Which changes help an antibody hold a C40 family peptidase?

The binder covers a patch of the target made mostly of loops and helix ends, with one strand contributing. Exposed tryptophans and tyrosines give it broad, flat, greasy places to rest on. Between them lie small glycines and alanines, a proline, and an arginine that brings positive charge. The target is a C40 family peptidase from Arthrobacter, and the sequence shown may be one domain of it. Enzymes of this family typically cut peptides of the bacterial cell wall. The binder is an antibody Fv, one heavy-chain and one light-chain variable domain. Every structure here is a computer model, and every binding outcome is computed from such models, not measured.

Target sequence: MAAAVSYARARVGAPYFYQWGGNGPRGYDCSGLVQQAFASGGISLPRTASAQFYAAQSHVPLSQAQFGDLVFWGEGAGIWHVAIYVGNNTVVNALNPSQGILEVNLANMSGMGALNPLAARF

Starting binder: VH: QVQLVQSGAEVKKPGASVKVSCETSGYTFTMFALSWVRQAPGHGLEWMGWIDPLDGETNYAQKLQGRVTMTTDTSTSTAYMELRSLRSDDTAVYYCARLVSPSMLLLYWGQGTLVTVSS VL: DIQMTQSPSSVSASVGDRVTITCRASQGIYLDLAWFQHKPGKAPKLLIYAASFLESGVPSRFSGSGSGTDFTLTISSLQPEDFATYYCQQLESILITFGQGTRLEIK

Structure prediction before any mutation:
């Protein structure tokens, strides 16, 4: 978990950027960043956000999210975004082309639509 | 509920062009990309390309490069696929399908548009 | 490009039969696979995502399994409405590829 968060944090800002379909070395989409971050900590994850949700053996209420848990937007096959929880209601993620890769408080992401009520724990 | 409603069947001669529309509803149009997929008689599904309505970015299947153009109109929440220099082997049912961007999962599909290319 | 190879190309079966269709990827795609059902005159319909999870409204007689390169769709007891062509789709690459399809026909 610490290695995964460290990897993702090292990708915040230039020269790293959001890239649809990207999983490195410089351009990432949301699930590509998570995939590579967890790989750096020895955990192999699938490429898509929905598969990442279902690859976890443990799911917890979002209110109980802990450092290194995955946070999702959408449900089932419709899950479209994933981020790594870093504590204090804050995630690190590859958000979109204009915002890039950043840490952001979940309260500032309320306009993104349906936050999944379950976090995934590995 | 997400709906994708396509334009009606078309009959074209070889060498002509066809433009198929896909009108979307039930979601924010610019949030997810759209893909076009076709099926010729006796063949499987063939991916043609996708378009991201947010910025107009496209990616086309290599065998169709130079013959296909995909566009969107955000004011009408409609995607378009134009295929030029039609040949008889372009006879197919053409589908639009909505991605769960950035995933390539084709979650919702239009009803299909039959394009027949004959002399 | 990731090539998807389905087997068999067609299968002839009776109502009530158990049917198994396979899909092999040319490289590892972990769990990033979906299955679709396609009937003439209808749009393709998502059955399975993330290799093994049923889409809402899909009957429980459908199941998916596998990971890595080898994946299986199983219909446990075939119904009349299940005669269709089935496709897998890989979700690892932005270049969308399908298996060539498996036609399930009435015996």
């Amino acid at each position: 978990m610490a290695a995964a968060v460290s990897y993702a944090r090292a990708r915040v800002g230039a020269p790293y950027f959001y890239q649809w379909g990207g999983n490195g070395p410089r351009g990432y989409d949301c699930s590509g960043l998570v995939q590579q971050a967890f790989a750096s900590g020895g955990i192999s994850l699938p490429r898509t956000a929905s598969a990442q949700f279902y690859a976890a053996q443990s799911h917890v209420p979002l209110s109980q999210a802990q450092f290194g848990d995955l946070v999702f937007w959408g449900e089932g096959a419709g899950i479209w975004h994933v981020a790594i929880y870093v504590g204090n209601n804050t995630v690190v993620n590859a958000l979109n082309p204009s915002q890039g890769i950043l840490e952001v408080n979940l309260a500032n992401m309320s306009g993104m639509g349906a936050l999944n009520p379950l976090a995934a724990r590995f | 509920q997400v709906q994708l409603v396509q334009s009606g069947a078309e009959v074209k001669k070889p060498g002509a062009s066809v433009k198929v529309s896909c009108e979307t509803s039930g979601y924010t149009f610019t949030m997810f990309a759209l893909s076009w997929v076709r099926q010729a008689p006796g063949h499987g599904l063939e991916w043609m390309g996708w378009i991201d309505p947010l910025d107009g970015e496209t990616n086309y299947a290599q065998k169709l490069q130079g013959r296909v153009t995909m566009t969107t109109d955000t004011s009408t929440s409609t995607a378009y696929m134009e295929l030029r220099s039609l040949r008889s082997d372009d006879t197919a049912v053409y589908y639009c399908a909505r991605l769960v961007s950035p995933s390539m999962l084709l979650l919702y599909w239009g009803q299909g548009t039959l394009v027949t290319v004959s002399s | 490009d990731i090539q998807m190879t389905q087997s068999p190309s067609s299968v002839s079966a009776s109502v009530g039969d158990r049917v198994t269709i396979t899909c092999r990827a040319s490289q590892g795609i972990y769990l990033d696979l979906a299955w679709f059902q396609h009937k003439p005159g209808k749009a393709p319909k998502l059955l399975i995502y993330a290799a093994s999870f049923l889409e809402s409204g899909v009957p429980s007689r459908f199941s998916g399994s596998g990971s890595g390169t080898d994946f299986t769709l199983t219909i446990s007891s075939l119904q009349p409405e299940d005669f269709a062509t089935y496709y897998c789709q890989q979700l690892e690459s932005i270049l969308i590829t399908f298996g060539q399809g498996t036609r399930l026909e009435i015996k």

Residues are counted straight along each chain shown, not by an antibody numbering scheme. In the starting model, the third heavy-chain loop (CDR-H3) does much of the work, reaching target residues Trp20, Trp80, Ala77 and Gly78. The light chain covers the stretch from Ser44 to Thr48, along with Ala51 and Tyr54. Each design below is compared with the working design, meaning the best one so far.

1. In which direction does heavy-chain Met31Arg push binding? Prediction: Upward. Residue 31 sits in CDR-H1, where the methionine lies against target Trp80. The arginine keeps only a marginal touch on that ring, so the listed contacts do not explain the gain. Arginine is long and positively charged, which may suit the edge of the interface better than a greasy side chain, but that is an inference. The change is carried forward.

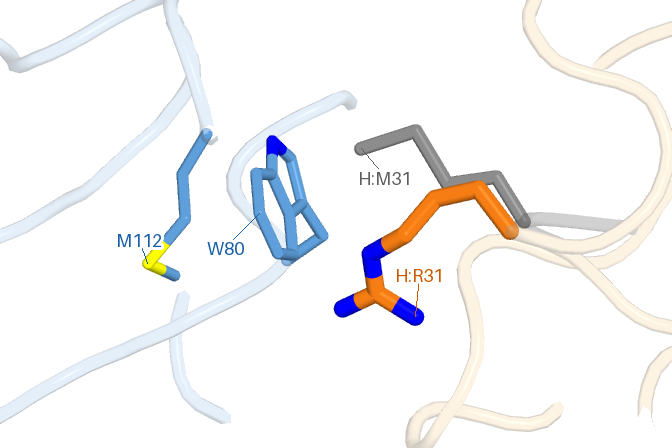
Heavy-chain Met31Arg with target residues Trp80 and Met112; the old side chain is gray, the new one orange and the target's residues blue. Here and below, any dashes link polar atoms that lie close in one sampled model; a bond that most other predictions lack is treated as absent in the text.

2. Can you please tell me, is the design with heavy-chain Asp52Tyr and light-chain Ser52Ala better, worse, or the same as the working design for binding the target? Prediction: Worse. Heavy-chain residue 52, in CDR-H2, touches target Trp20 both as aspartate and as tyrosine. Light-chain residue 52, in CDR-L2, has no steady target contact before or after. The contacts therefore do not account for the loss. Tyrosine is much bulkier than aspartate and lacks its charge, which may matter beside Trp20, but the two changes are not separated. The working design stays as it was.

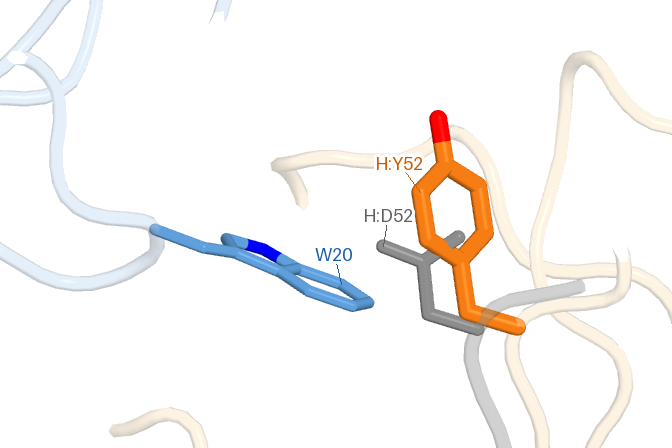
Heavy-chain Asp52Tyr beside target residue Trp20.

3. My supervisor asked me to check this, so I would be grateful for your help: is the version with heavy-chain Trp50Ile and Ser103Met a better binder than the working design? Prediction: No, it's a much poorer binder. Trp50, in CDR-H2, rests on target Trp20, while Ser103, in CDR-H3, sits against target Thr48. With both changed, the model no longer places either residue reliably. Isoleucine gives up the aromatic surface facing Trp20, and methionine is far larger than serine. Either could plausibly contribute, and this design cannot say which does. Neither change is kept.

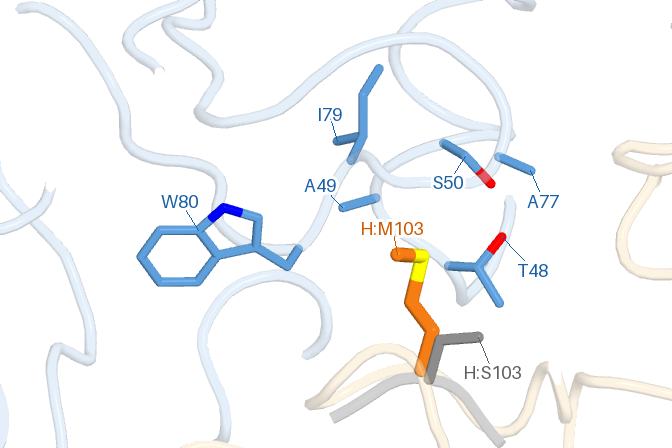
Heavy-chain Ser103Met with target residues Thr48, Ala49, Ser50, Ala77, Ile79 and Trp80.

4. Relative to the working design, is the variant with heavy-chain Leu105Val and light-chain Tyr30Pro a tighter or a looser binder of the target? Prediction: Looser, by a wide margin. Leu105, in CDR-H3, covers target Ala77, and Tyr30, in CDR-L1, lies over target Leu45 and Pro46. Neither replacement gets a dependable position in the model. Valine is shorter than leucine, and proline both removes the tyrosine ring and stiffens the loop. These are possible reasons, with the blame unassigned between them. The working design is unchanged.

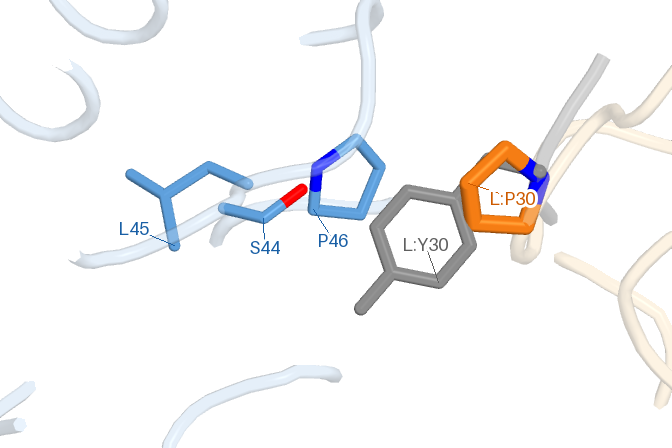
Light-chain Tyr30Pro with target residues Ser44, Leu45 and Pro46.

5. How would you characterise the binding outcome of heavy-chain Phe32Trp together with heavy-chain Ser101Ile? Prediction: Strongly impaired binding. Phe32, in CDR-H1, meets target Trp80, and Ser101, in CDR-H3, meets target Trp20. After the changes, the modelled placement of both is too uncertain to read contacts from. Both new side chains are bigger than the old ones, so crowding against the two tryptophans is a reasonable inference. The pair does not show which position matters more. Both changes are dropped.

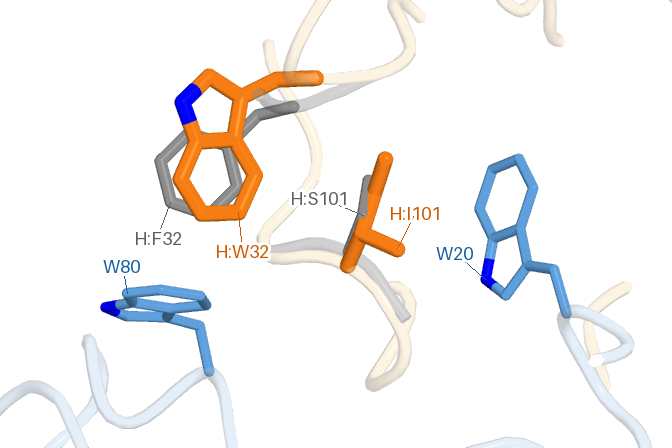
Heavy-chain Ser101Ile and Phe32Trp with target residues Trp20 and Trp80.

6. In which direction do heavy-chain Pro102Val and light-chain Tyr49Gln push binding? Prediction: Downward, and far. Pro102, in CDR-H3, touches target Trp20, Asp29 and Cys30, and its backbone hydrogen-bonds to Trp20. Tyr49, a light-chain framework residue, hydrogen-bonds to target Tyr54 and also covers Gly76 and Ala77. The model loses confidence in both positions. Glutamine is polar but has no ring to cover those small residues, while valine lacks proline's rigidity, so either change may hurt. The working design keeps Pro102 and Tyr49.

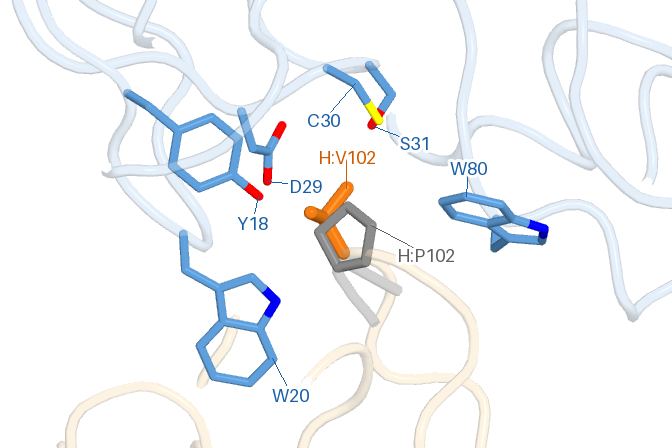
Heavy-chain Pro102Val with target residues Tyr18, Trp20, Asp29, Cys30, Ser31 and Trp80.

7. Is the design with heavy-chain Leu107Ile and light-chain Phe53Leu better, worse, or the same as the working design for binding the target? Prediction: Worse. Residue 107, in CDR-H3, still touches target Ala77, and residue 53, in CDR-L2, still touches target Tyr54. What shifts is their neighbor, light-chain Tyr49: its hydrogen bond moves from Tyr54 to the backbone of Ala77. Leucine also lacks the ring that phenylalanine offers Tyr54. That may weaken the contact, though the two changes remain entangled. Neither is adopted.

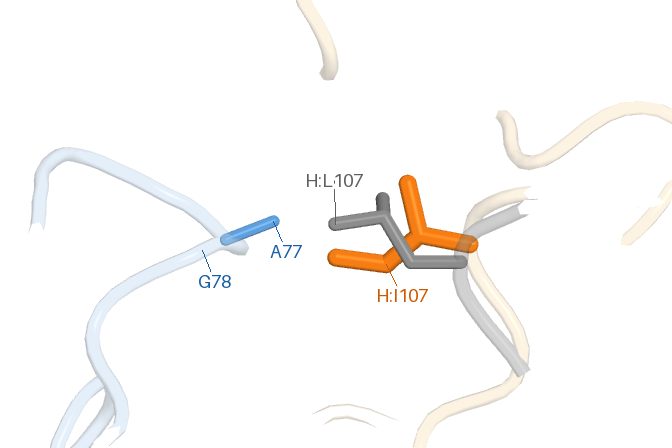
Heavy-chain Leu107Ile with target residues Ala77 and Gly78.

8. I have been asked to check another one and would be glad of your help: is the version with heavy-chain Pro102Ile and light-chain Asp32Gln a better binder than the working design? Prediction: No, it's a far poorer binder. Pro102 is the CDR-H3 residue whose backbone bonds to target Trp20. Asp32, in CDR-L1, touches target Pro46 and Arg47, and its side chain hydrogen-bonds to Thr48 and to the backbone of Arg47 and Thr48. Neither new residue is confidently placed. Glutamine is neutral, so it cannot offer Arg47 the negative charge that aspartate does, a likely but unisolated cost. The working design stands.

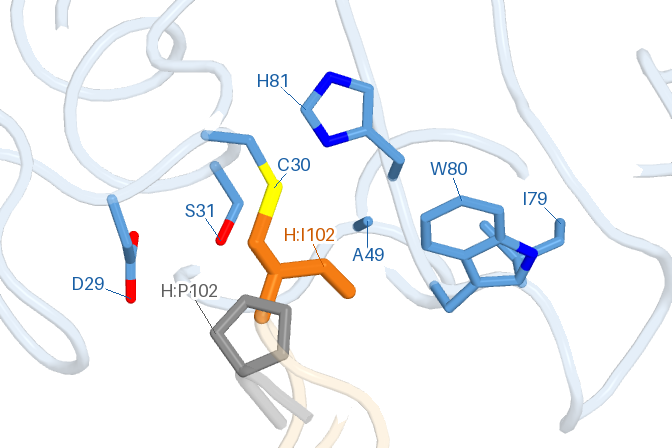
Heavy-chain Pro102Ile with target residues Asp29, Cys30, Ser31, Ala49, Ile79, Trp80 and His81.

9. Relative to the working design, is the variant with heavy-chain Pro102Ile and light-chain Phe53Tyr a tighter or a looser binder of the target? Prediction: Looser, again by a large step. Pro102 is exchanged for isoleucine as before, now alongside a CDR-L2 change at the residue that faces target Tyr54. The model cannot settle either side chain. Tyrosine keeps the ring of phenylalanine and adds only a hydroxyl group, so the loss of proline looks the likelier cause, though this remains an inference from a pair. Nothing is carried forward.

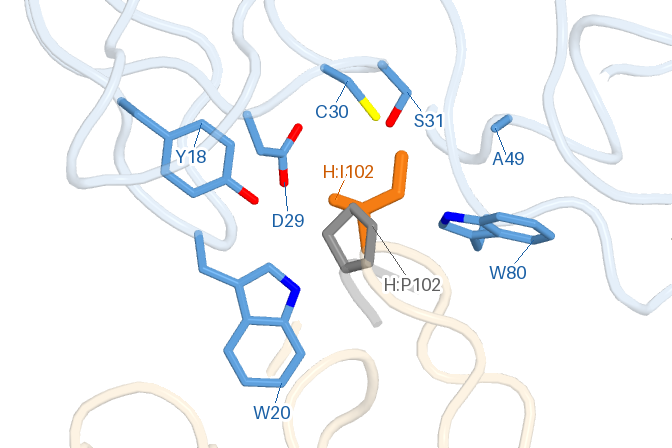
Heavy-chain Pro102Ile with target residues Tyr18, Trp20, Asp29, Cys30, Ser31, Ala49 and Trp80.

10. How would you characterise the binding outcome of light-chain Tyr30Gln? Prediction: Essentially unchanged binding. In CDR-L1, the tyrosine lies over target Leu45 and Pro46. The glutamine keeps the touch on Pro46, and its side chain hydrogen-bonds to the backbone of Leu45. Nearby, light-chain Leu31 gains contact with target Ala55, and light-chain Ala50 gains contact with Tyr54. A polar bond seems to make up for the lost ring. With no predicted advantage, the change is not adopted and Tyr30 stays.

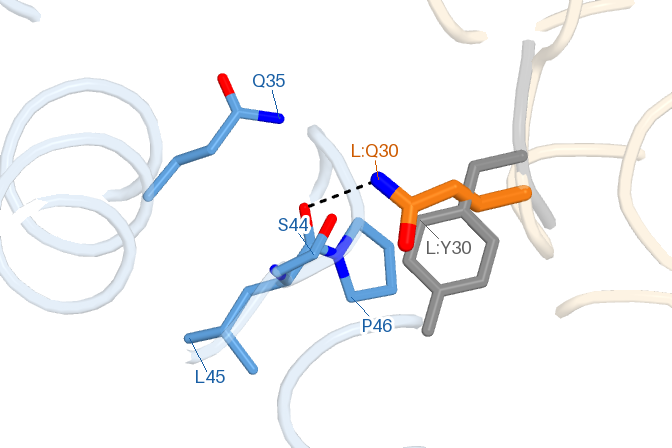
Light-chain Tyr30Gln with target residues Gln35, Ser44, Leu45 and Pro46.

11. In which direction does heavy-chain Trp50Leu push binding? Prediction: Downward. This is a lone change in CDR-H2, at the residue that rests on target Trp20. Leucine still reaches Trp20, so the contact survives in name. Its side chain is smaller and has no aromatic ring, and it probably covers less of the target's tryptophan. Trp50 remains in the working design.

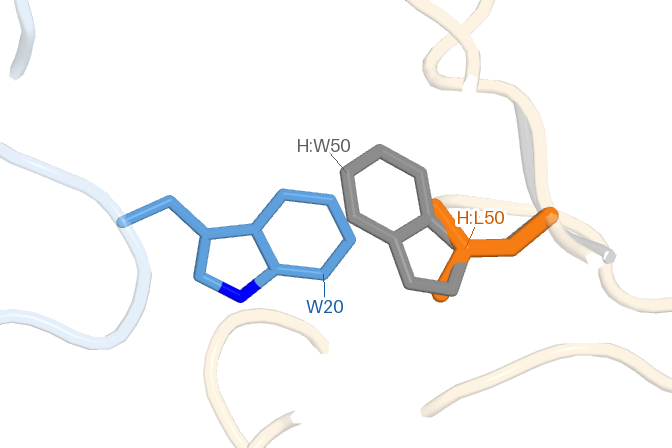
Heavy-chain Trp50Leu beside target residue Trp20.

12. Is the design with heavy-chain Trp50Met and light-chain Phe53Met better, worse, or the same as the working design for binding the target? Prediction: Better. Met50 still touches target Trp20, and Met53 still touches target Tyr54. Light-chain Leu31 now contacts Pro46, while heavy-chain Ser101 loses its contact with Trp20. Methionine is long and flexible, which may let it fit itself to an aromatic surface. The gain belongs to the pair, and the contacts do not divide it. Both methionines enter the working design.

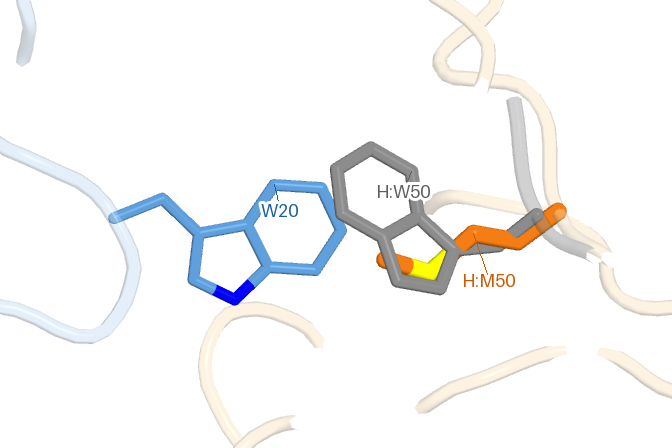
Heavy-chain Trp50Met beside target residue Trp20.

13. One more to check, if you would be so kind: is the version with heavy-chain Pro102Lys and light-chain Leu91Met a better binder than the working design? Prediction: No, it's a much poorer binder. Pro102 holds its usual place by target Trp20, Asp29 and Cys30. Leu91, in CDR-L3, makes only fleeting contact with target Arg47 and Thr48. Neither replacement is modelled with confidence. Lysine is long, flexible and charged, a poor match for a spot where a compact proline lies against a tryptophan, though the methionine may share the blame. Both changes are set aside.

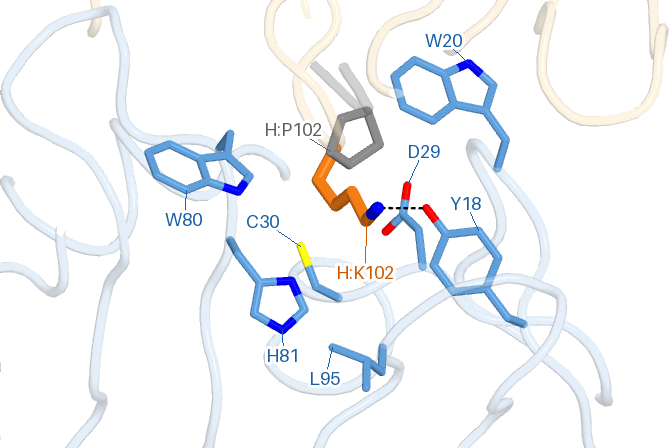
Heavy-chain Pro102Lys with target residues Tyr18, Trp20, Asp29, Cys30, Trp80, His81 and Leu95.

14. Relative to the working design, is the light-chain Leu91Phe variant a tighter or a looser binder of the target? Prediction: Much looser. Here residue 91 of CDR-L3 changes alone. The leucine has only slight contact with target Arg47 and Thr48, yet the phenylalanine cannot be placed reliably at all. The sparse contacts do not explain so large an effect. A bulky ring may simply not fit where leucine does. Leu91 stays.

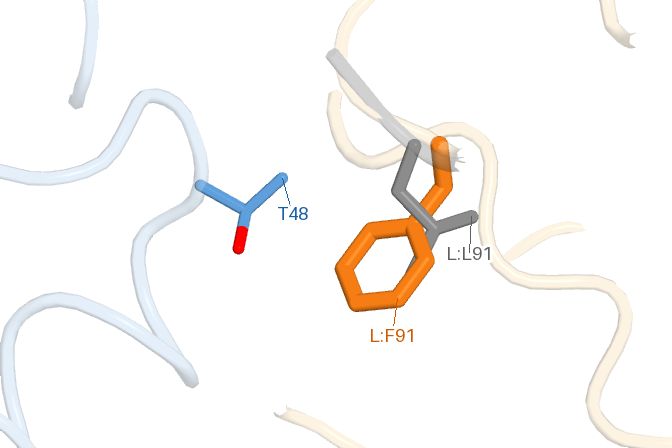
Light-chain Leu91Phe beside target residue Thr48.

15. How would you characterise the binding outcome of heavy-chain Met50Trp together with light-chain Ile29Leu? Prediction: Improved binding. The first change restores the original tryptophan in CDR-H2, which again rests on target Trp20. Heavy-chain Ser101 also regains its contact with Trp20. Residue 29, in CDR-L1, has no steady target contact in either form, so any effect from it would have to be indirect. The broad tryptophan is a plausible source of the gain, but the pair is not split. Both changes are carried forward.

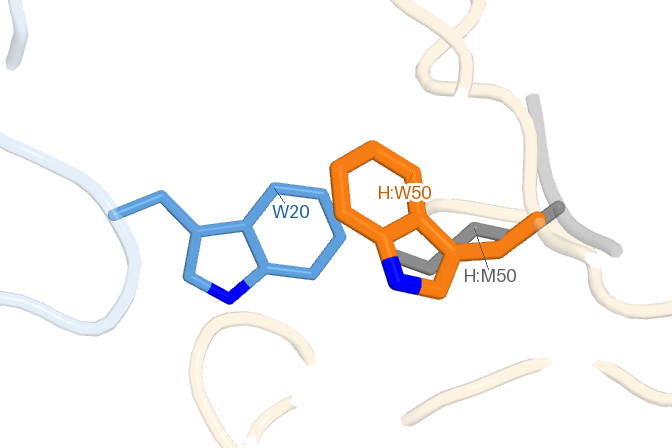
Heavy-chain Met50Trp beside target residue Trp20.

16. In which direction does heavy-chain Val100Ile push binding? Prediction: Downward. Residue 100, in CDR-H3, touches target Gly78 and Trp80 in both forms, so the contact list shows no difference. Isoleucine is larger than valine by one methylene group, and slight crowding is a possible reason. Val100 is kept.

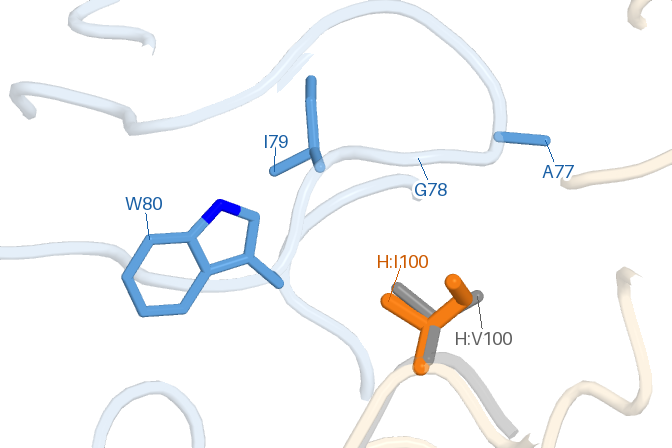
Heavy-chain Val100Ile with target residues Ala77, Gly78, Ile79 and Trp80.

17. Is the heavy-chain Ser101Tyr design better, worse, or the same as the working design for binding the target? Prediction: Far worse. This CDR-H3 residue touches target Trp20 as serine and still does as tyrosine. An aromatic partner for a tryptophan might sound attractive, but the bulk of the new ring probably disturbs a closely fitted loop. Ser101 remains.

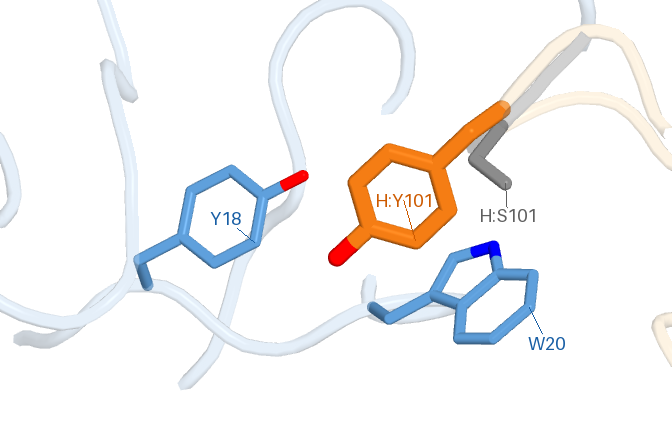
Heavy-chain Ser101Tyr with target residues Tyr18 and Trp20.

The best design overall is therefore the working design as it stands after heavy-chain Met50Trp and light-chain Ile29Leu. It differs from the starting binder by heavy-chain Met31Arg, light-chain Ile29Leu and light-chain Phe53Met, and it is predicted to bind far better. In its model, the side chain of Arg31 hydrogen-bonds to the backbone of target Met112.

Final binder: VH: QVQLVQSGAEVKKPGASVKVSCETSGYTFTRFALSWVRQAPGHGLEWMGWIDPLDGETNYAQKLQGRVTMTTDTSTSTAYMELRSLRSDDTAVYYCARLVSPSMLLLYWGQGTLVTVSS VL: DIQMTQSPSSVSASVGDRVTITCRASQGLYLDLAWFQHKPGKAPKLLIYAASMLESGVPSRFSGSGSGTDFTLTISSLQPEDFATYYCQQLESILITFGQGTRLEIK

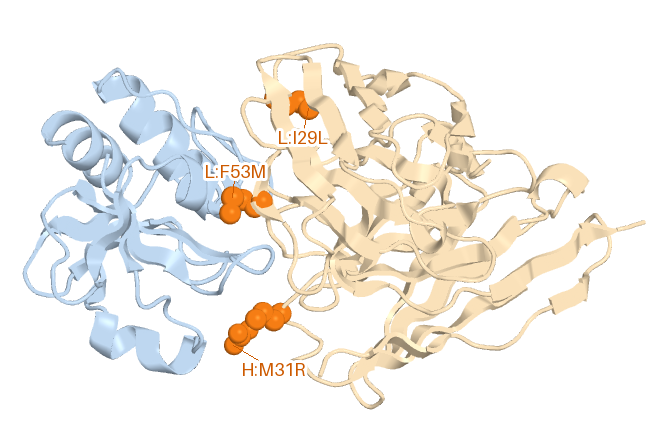
The whole final complex, with the target in pale blue, the binder in pale orange, and the side chains that differ from the start as orange spheres.

What does this target want from a binder? Around Trp20 and Trp80, the predictions favor a heavy chain that combines one broad side chain with small, compact ones. At position 50, tryptophan serves well and methionine appears in one improved pair, while leucine alone is worse and isoleucine falls in a failed pair. Position 101 should stay small: tyrosine alone is strongly unfavorable, and isoleucine fails in company. Position 100 favors valine over isoleucine. Position 102 favors proline, since valine, isoleucine and lysine all accompany large losses, though always with a second change. At position 31, arginine is favored over methionine on its own evidence.

On the light chain, the predictions favor keeping Asp32 by Arg47 and Thr48, and Tyr49 by Tyr54, Gly76 and Ala77, although each was tested only within a pair. Position 53 needs a side chain that covers Tyr54. Methionine belongs to an improved pair there, whereas leucine and tyrosine appear only in losing ones. Position 30 accepts tyrosine or glutamine equally, with proline doubtful. Position 91 should keep leucine and avoid phenylalanine, despite its slight contact.

The broader advice is to avoid adding bulk to the tightly fitted loops, and not to read a surviving contact as a surviving fit. Several of the losing designs keep the same contacts as the working design they are compared with.